Nanobody recognition of a bacterial cupin domain protein

The target is a bacterial (S)-ureidoglycine aminohydrolase cupin domain-containing protein: MSYDPSIRVIKASEHDALPWERIPAPEGDPRPPEDEVVAFRSGDGRFSFGLWRRDAETGPMNLPYHEIAVIIEGEVEVTEEDGTVHRIGPGDVLITPKGSRATWRALSPVKKFWAVYKEA

The starting binder is a nanobody of 120 residues: EVQLLESGGGEVQPGGSLRLSCAASGFTLSSYDMSWYRQAPGKQREWVSVIWSDGSIQYAESVKGRFTISRDNAKNTLYLQMSSLRAEDTAVYYCAKIESRRGPEGYLYWGQGTLVTVKP

A model of the two together, with the target as the first chain:
């Protein structure tokens, strides 16, 4: 298909109307569902950007890629292996290099922008 | 093909101890991040503890100092040693395999659960 160089804008007021898709999960996973919108994907598939949302939950995180995220809504505590706690809220940037080990404790429903780079 | 079979649950008095086991098949347990979750009646399933594949460990604040996660690689089995049990620890306990893939936390594969009841 053809490349489309048109400028695109995602208005903050229109987030709820975006084409949110449920991230697949194994049958029987009782955690709150994750939804995402992939707004951009590079031609080689290594870089992508979008939005993500999920209700409050707590659990381990260990990403197989590099991610930066900007919190749009909600509050999160990220606790590293050594016990260091980062409190993150709207406007804050979370930088999660591949292989970071931490626990994610969302104090509320969370919505974030995310950008991901995957090594070849 | 992945199977997780929890056992060791039962009825116990306050202040008592139990050891839960999770026999894994279809994969090498020590190659994955492994976790315990629990679900009290009428409540959402909540994270309890994680043992990362490199052996490092984190606990939810509510169980820290009372519960110990461990594994036996020769038996391909995950354990949760629970002590100083309280009524609020009453729940079905689930073993979870964390599979790293696309998405913030990866997938969780669950066992069937084992019931722990702490009598008043």
């Amino acid at each position: 298909m053809s490349y489309d160089p048109s400028i695109r804008v995602i208005k903050a007021s229109e987030h709820d109307a975006l084409p949110w898709e449920r991230i697949p999960a194994p049958e029987g996973d009782p955690r709150p569902p994750e939804d995402e919108v992939v707004a951009f994907r590079s031609g080689d598939g290594r870089f992508s950007f979008g939005l993500w949302r999920r209700d409050a939950e707590t659990g381990p995180m260990n990403l197989p890629y590099h991610e930066i995220a900007v919190i749009i809504e909600g509050e999160v505590e990220v606790t590293e292996e050594d016990g260091t706690v980062h409190r993150i809220g709207p406007g804050d940037v979370l930088i999660t290099p591949k292989g970071s080990r931490a626990t994610w404790r969302a104090l509320s429903p969370v919505k974030k922008f995310w950008a991901v780079y995957k090594e070849a | 093909e992945v199977q997780l079979l929890e056992s060791g649950g039962g009825e116990v008095q306050p202040g008592g101890s139990l050891r839960l086991s999770c026999a894994a098949s279809g994969f090498t347990l020590s190659s994955y991040d492994m976790s315990w979750y629990r679900q009290a009646p009428g409540k959402q399933r909540e994270w309890v503890s994680v043992i990362w594949s490199d052996g490092s460990i984190q606990y939810a604040e509510s169980v820290k100092g009372r519960f110990t996660i461990s594994r036996d690689n020769a038996k391909n089995t995950l354990y949760l040693q629970m002590s100083s049990l309280r009524a609020e620890d009453t729940a079905v306990y689930y073993c979870a395999k964390i599979e790293s893939r696309r998405g913030p936390e990866g997938y969780l594969y669950w066992g069937q659960g084992t019931l722990v009841t702490v009598k008043p």

The site includes a proline-rich target loop from Ile23 to Arg31, a strand and loop around Pro60 and Asn62, and a patch bearing Glu81 and Arg101. The nanobody meets it mainly through its second and third complementarity-determining regions, CDR2 and CDR3, and several framework residues. Numbering is sequential along each chain and follows no antibody scheme. All structures and binding outcomes here are computed, not measured. Each trial modifies the best design so far, called the reference.

Trial 1 puts glycine in place of Leu108, a CDR3 residue resting against target Arg31. Predicted binding is weaker than for the reference. The variant cannot be placed reliably on the target; lost side-chain contact or a more flexible loop may be responsible.

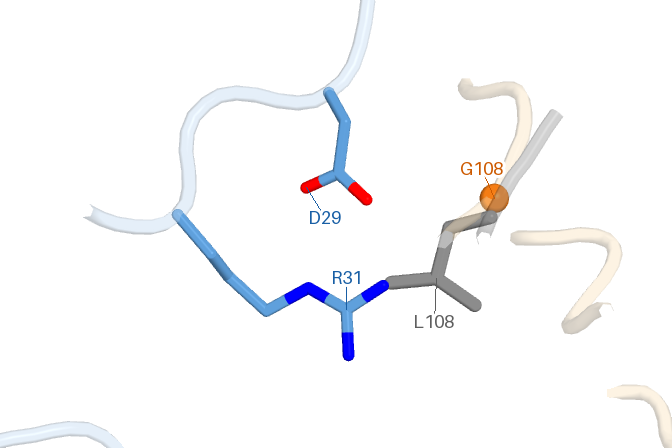
Glycine (orange) in place of Leu108 (gray), with target Asp29 and Arg31 (blue). Only one of the repeated predictions is pictured each time, with dashes for its possible hydrogen bonds; the text goes by what most predictions agree on, which may be fewer bonds.

Trial 2 puts threonine in place of Ile57, a CDR2 residue with no steady target contact. The binder is predicted to hold the target more tightly, and it becomes the reference. Threonine makes no steady contact either, and binder Tyr107 loses its hold on target Pro24, so the contacts do not explain the gain.

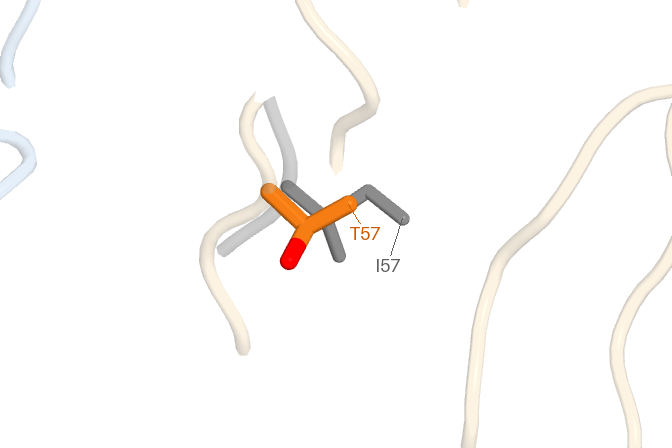
Threonine in place of Ile57, with no target residue near enough to draw.

Trial 3 puts tyrosine in place of Gly106, which grazes target Arg31 from CDR3. The variant shows a loss of computed affinity and is set aside. The tyrosine finds no stable partner and the binder shifts on the target, suggesting that this part of the loop needs glycine's small size or backbone freedom.

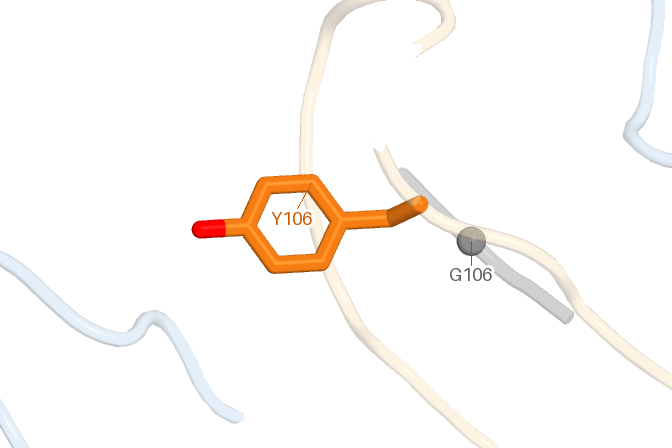
Tyrosine in place of Gly106, with the old binder laid onto the new pose and no target residue in range.

Trial 4 puts tyrosine in place of Leu108, which has no steady target contact in the current reference. This variant outperforms the reference in predicted binding and succeeds it. Tyr108 lies against target Arg31, as framework residues Tyr37 and Trp110 now do. Aromatic rings pair well with arginine's flat, charged end, which may explain the gain.

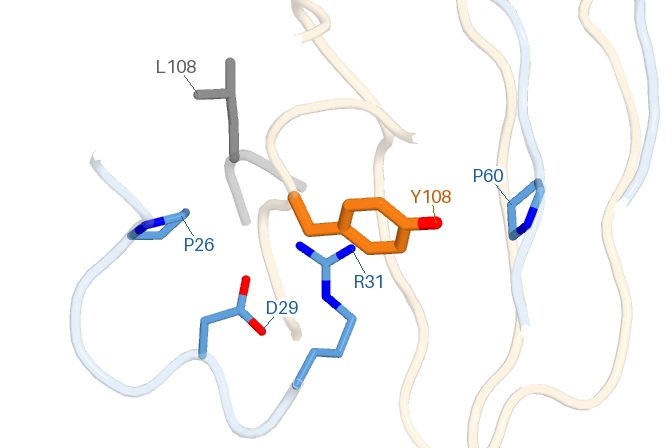
Tyrosine in place of Leu108 near target Pro26, Asp29, Arg31 and Pro60, with the old binder laid onto the new pose.

Trial 5 puts tyrosine in place of Trp52, a CDR2 residue spanning target Pro60, Met61, Asn62, Arg101 and Ala102. Modelled recognition is far poorer, and tryptophan stays. No dependable binding arrangement emerges, perhaps because the smaller ring cannot bridge both target segments.

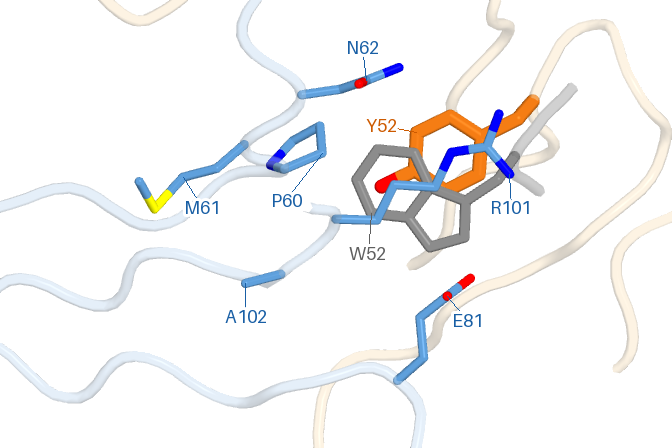
Tyrosine in place of Trp52, with target Pro60 to Asn62, Glu81, Arg101 and Ala102.

Trial 6 combines tyrosine in place of Gln58 with leucine in place of both Tyr107 and Tyr108. Gln58, in CDR2, hydrogen-bonds to the backbone of target Thr79 and Glu80, while the two tyrosines cover target Pro24 to Pro26 and Arg31, respectively. The replacements greatly lower predicted binding and are dropped. The resulting complex is uncertain, and the loss cannot be assigned to any one change.

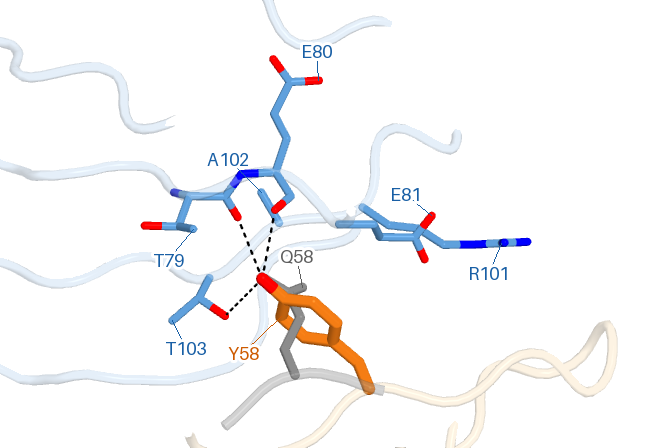
Tyrosine in place of Gln58, with target Thr79 to Glu81 and Arg101 to Thr103.

Trial 7 puts arginine in place of Tyr108, the partner of target Arg31. Computed binding strength falls below that of the reference, which stands. Arginine still touches Arg31 and bonds to the backbone of target Pro60, but binder Tyr37 loses contact with Arg31. Bringing two positive charges together probably costs more than the new hydrogen bond repays.

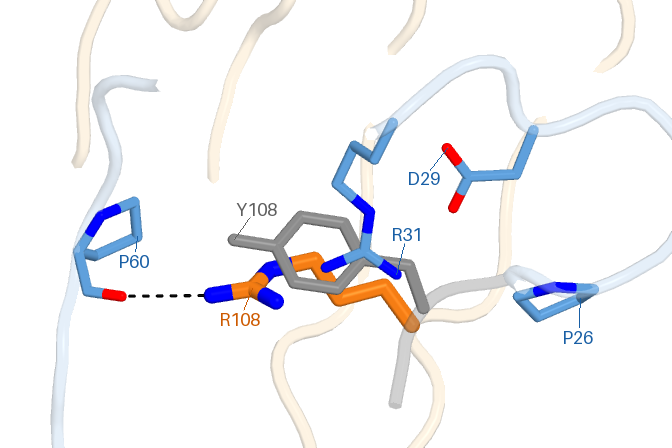
Arginine in place of Tyr108, with target Pro26, Asp29, Arg31 and Pro60.

Trial 8 puts glycine in place of Ser56, which hydrogen-bonds from CDR2 to target Glu81. The binder is predicted to bind far more tightly and becomes the reference. Glycine only brushes Glu81; elsewhere, binder Ser100 meets target Pro64, while binder Asp54 and Trp110 lose some packing. These contacts hardly explain so large a gain, though glycine may let the CDR2 turn relax.

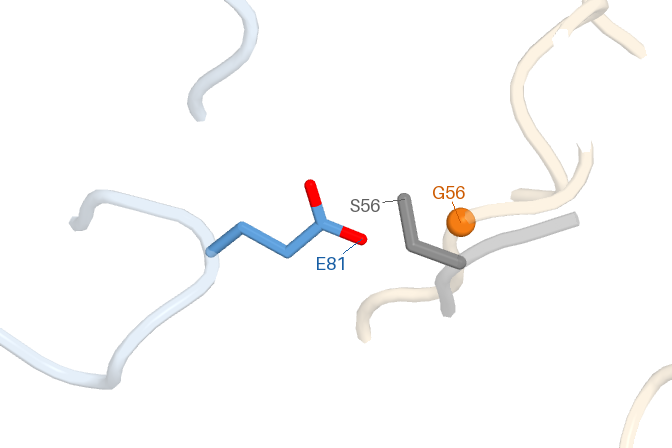
Glycine in place of Ser56, beside target Glu81.

Trial 9 puts glutamate in place of Trp52, whose broad contact now includes target Glu81. The variant shows a large loss of predicted affinity and is discarded. Its position on the target is unresolved. Losing the wide ring is the likely cause, possibly compounded by a negative charge near Glu81.

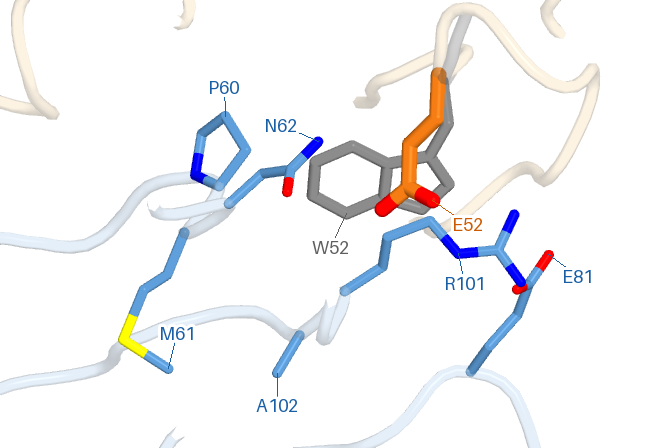
Glutamate in place of Trp52, laid onto the earlier pose beside target Pro60 to Asn62, Glu81, Arg101 and Ala102.

Trial 10 puts tyrosine in place of Thr57, now in faint contact with target Glu81. The variant roughly matches the reference in modelled binding, and threonine is kept. Tyr57 hydrogen-bonds to Glu81 through its own backbone, so the ring itself appears to add little.

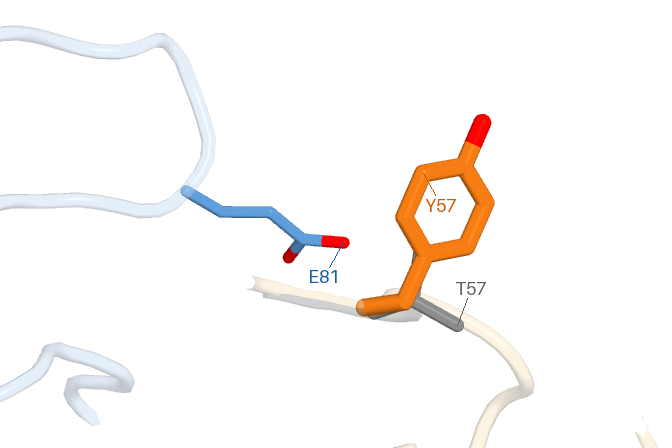
Tyrosine in place of Thr57, beside target Glu81.

Trial 11 puts glutamate in place of Ile98, a CDR3 residue seated on target Pro60. Predicted recognition is far poorer, and isoleucine remains. Glutamate still reaches Pro60, but the binder shifts and loses contacts with target Ala25, Arg31 and Tyr65. The binder's own Arg101 also ends up near target Arg31 and Arg54, which share its charge. A carboxylate is probably ill suited to the nonpolar proline ring.

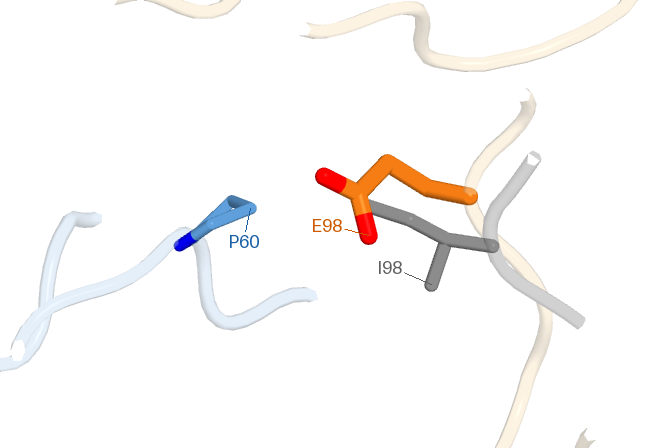
Glutamate in place of Ile98, beside target Pro60.

Trial 12 puts asparagine in place of Asp33, which hydrogen-bonds from CDR1 to target Asn62. The replacement keeps computed binding about steady, and the reference is unchanged. The hydrogen bond persists, suggesting that it needs a polar group but no charge.

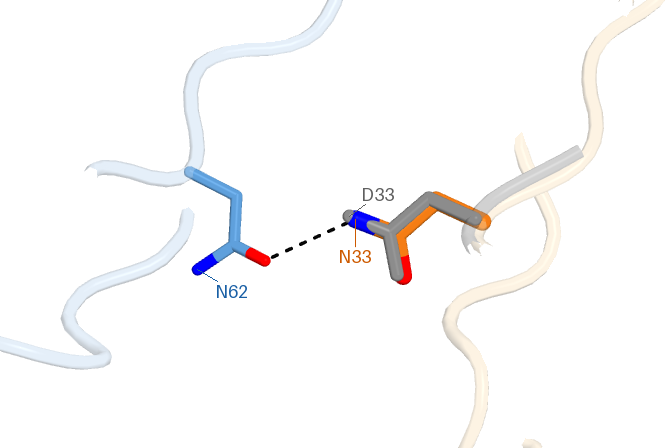
Asparagine in place of Asp33, beside target Asn62.

Trial 13 combines lysine in place of Thr57, tryptophan in place of Arg102 and leucine in place of Tyr108. Thr57 skims target Glu81, Arg102 in CDR3 forms a salt bridge with target Glu36 near target Arg41, and Tyr108 covers target Arg31. Predicted binding is weaker than for the reference, and none of the replacements is kept. Lys57 remains peripheral, and Trp102 trades the salt bridge for packing against target Trp114, Val116 and Lys118. Leu108 still touches Arg31, but binder Tyr37 does not. Trial 4 makes the leucine a suspect, although the effects are not separated here.

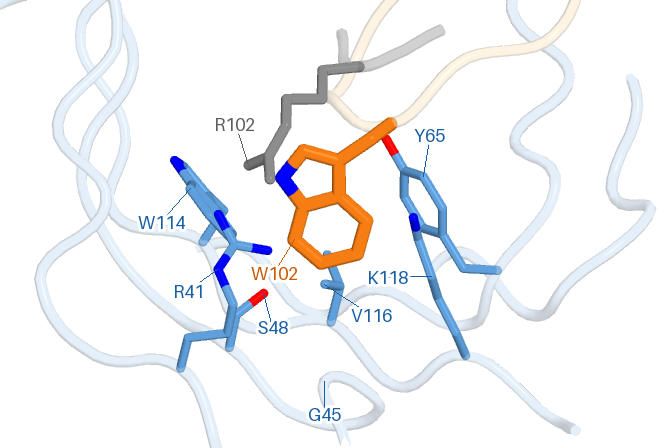
Tryptophan in place of Arg102, with target residues including Arg41, Trp114, Val116 and Lys118.

Trial 14 puts aspartate in place of Tyr108, again opposite target Arg31. The binder is expected to bind far more loosely, so tyrosine stays. Aspartate forms a salt bridge with Arg31 and touches target Pro26, but it also sits near target Asp29, and binder Gly103 loses its bond to target Tyr65. Repulsion and the missing ring plausibly outweigh the new ion pair.

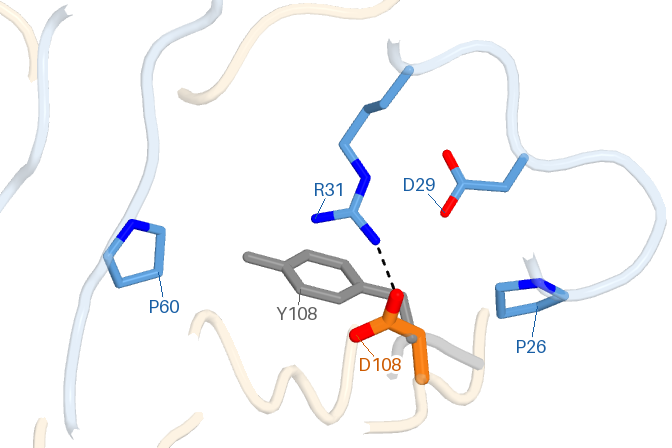
Aspartate in place of Tyr108, with target Pro26, Asp29, Arg31 and Pro60.

Trial 15 puts glutamine in place of Trp52, between the target segments carrying Pro60 and Arg101. The variant shows a large loss of computed affinity and is not retained. Once more, no reliable complex is found. Since glutamine is neutral, the common problem with tyrosine, glutamate and glutamine seems to be the absence of tryptophan's large nonpolar surface.

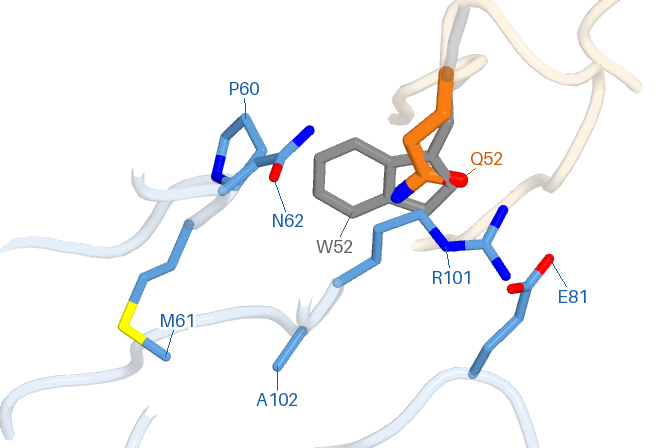
Glutamine in place of Trp52, laid onto the earlier pose beside target Pro60 to Asn62, Glu81, Arg101 and Ala102.

Trial 16 alters CDR3 with threonine in place of Ser100, serine in place of Glu105 and tryptophan in place of Tyr107. Ser100 touches target Pro64, Glu105 forms salt bridges with target Arg31 and Arg54 near target Glu57, and Tyr107 lies along target Pro24 to Pro26. The variant surpasses the reference in predicted binding, and all three replacements are carried forward. Thr100 meets target Asn62, Ser105 hydrogen-bonds to target Arg31 and Glu34, and Trp107 covers the same stretch as the tyrosine did. The backbone of binder Gly106 also bonds to Arg31. The new hydrogen bonds and broader ring may both help, but no single replacement can be credited.

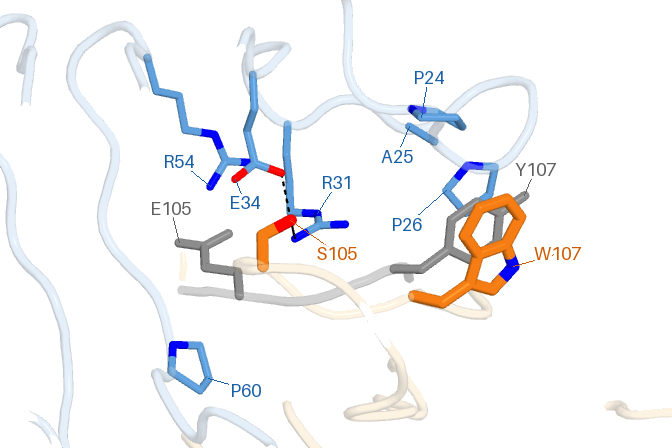
Serine in place of Glu105 and tryptophan in place of Tyr107, with target Pro24 to Pro26, Arg31, Glu34, Arg54 and Pro60.

Trial 17 puts tyrosine in place of Gln58, which bonds to the backbone of target Thr79 and Glu80 and touches target Glu81, Ala102 and Thr103. Modelled recognition is poorer, and glutamine is kept. Tyrosine bonds instead to the backbone of target Glu81 and Arg101, while binder Trp52 loses contact with Glu81 and Ala102. The added ring may crowd the tryptophan.

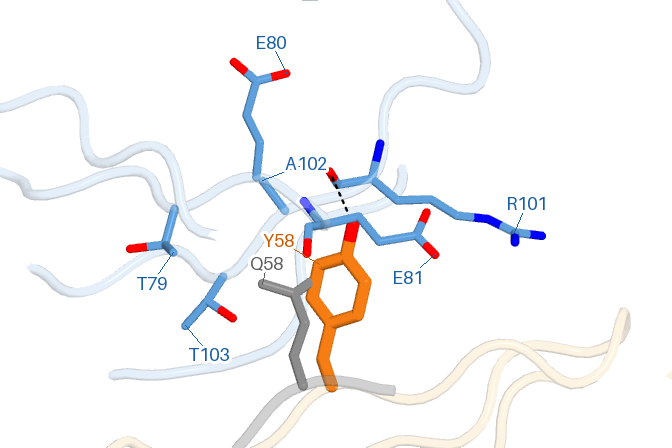
Tyrosine in place of Gln58, with target Thr79 to Glu81 and Arg101 to Thr103.

Trial 18 puts proline in place of Trp107, which lies over target Pro24, Ala25 and Pro26. The replacement sharply lowers predicted binding and is rejected. Proline makes only glancing contact with target Pro26 and Arg31, and binder Ser105 and Gly106 lose hydrogen bonds to the target. It probably both removes a packing surface and distorts the neighboring backbone.

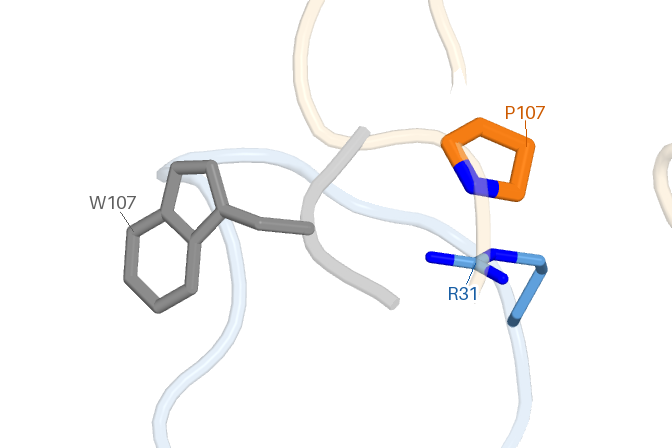
Proline in place of Trp107 near target Arg31, with the old binder laid onto the new pose.

The best design overall is that of trial 16, which is predicted to bind far better than the start through a confidently modelled interface. It carries Gly56, Thr57, Thr100, Ser105, Trp107 and Tyr108.

Its sequence is: EVQLLESGGGEVQPGGSLRLSCAASGFTLSSYDMSWYRQAPGKQREWVSVIWSDGGTQYAESVKGRFTISRDNAKNTLYLQMSSLRAEDTAVYYCAKIETRRGPSGWYYWGQGTLVTVKP

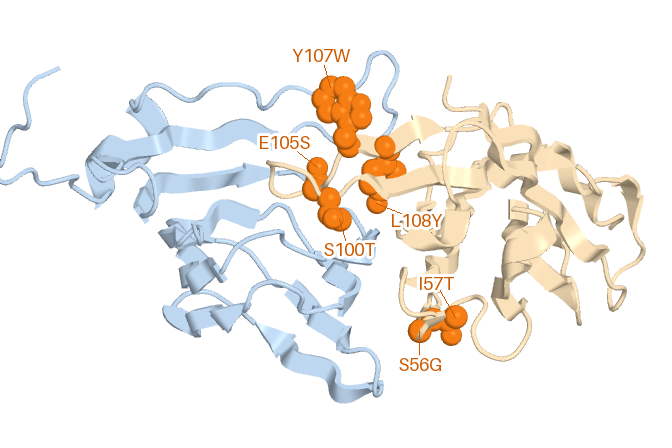
The final complex, with the target pale blue, the binder pale orange and the side chains that differ from the start as orange spheres.

Against this target, the predictions favor large aromatic side chains at three binder positions: tryptophan at 52 between target Pro60 and Arg101, tryptophan or tyrosine at 107 along target Pro24 to Pro26, and tyrosine at 108 against target Arg31. They also favor nonpolar isoleucine at 98 over target Pro60, glutamine at 58 to bond with the target backbone, and glycine at 56 and 106. Threonine at 100 and serine at 105 are supported only in combination with Trp107. Framework residues Trp47 and Trp110 add packing but are untested.

There is some latitude at binder position 33, where aspartate and asparagine fare alike, and at 57, where threonine and tyrosine do. The predictions disfavor smaller residues at 52, a bulky ring at 58 or 106, a negative charge at 98, proline at 107, and glycine or either charge at 108, even when that charge makes a salt bridge.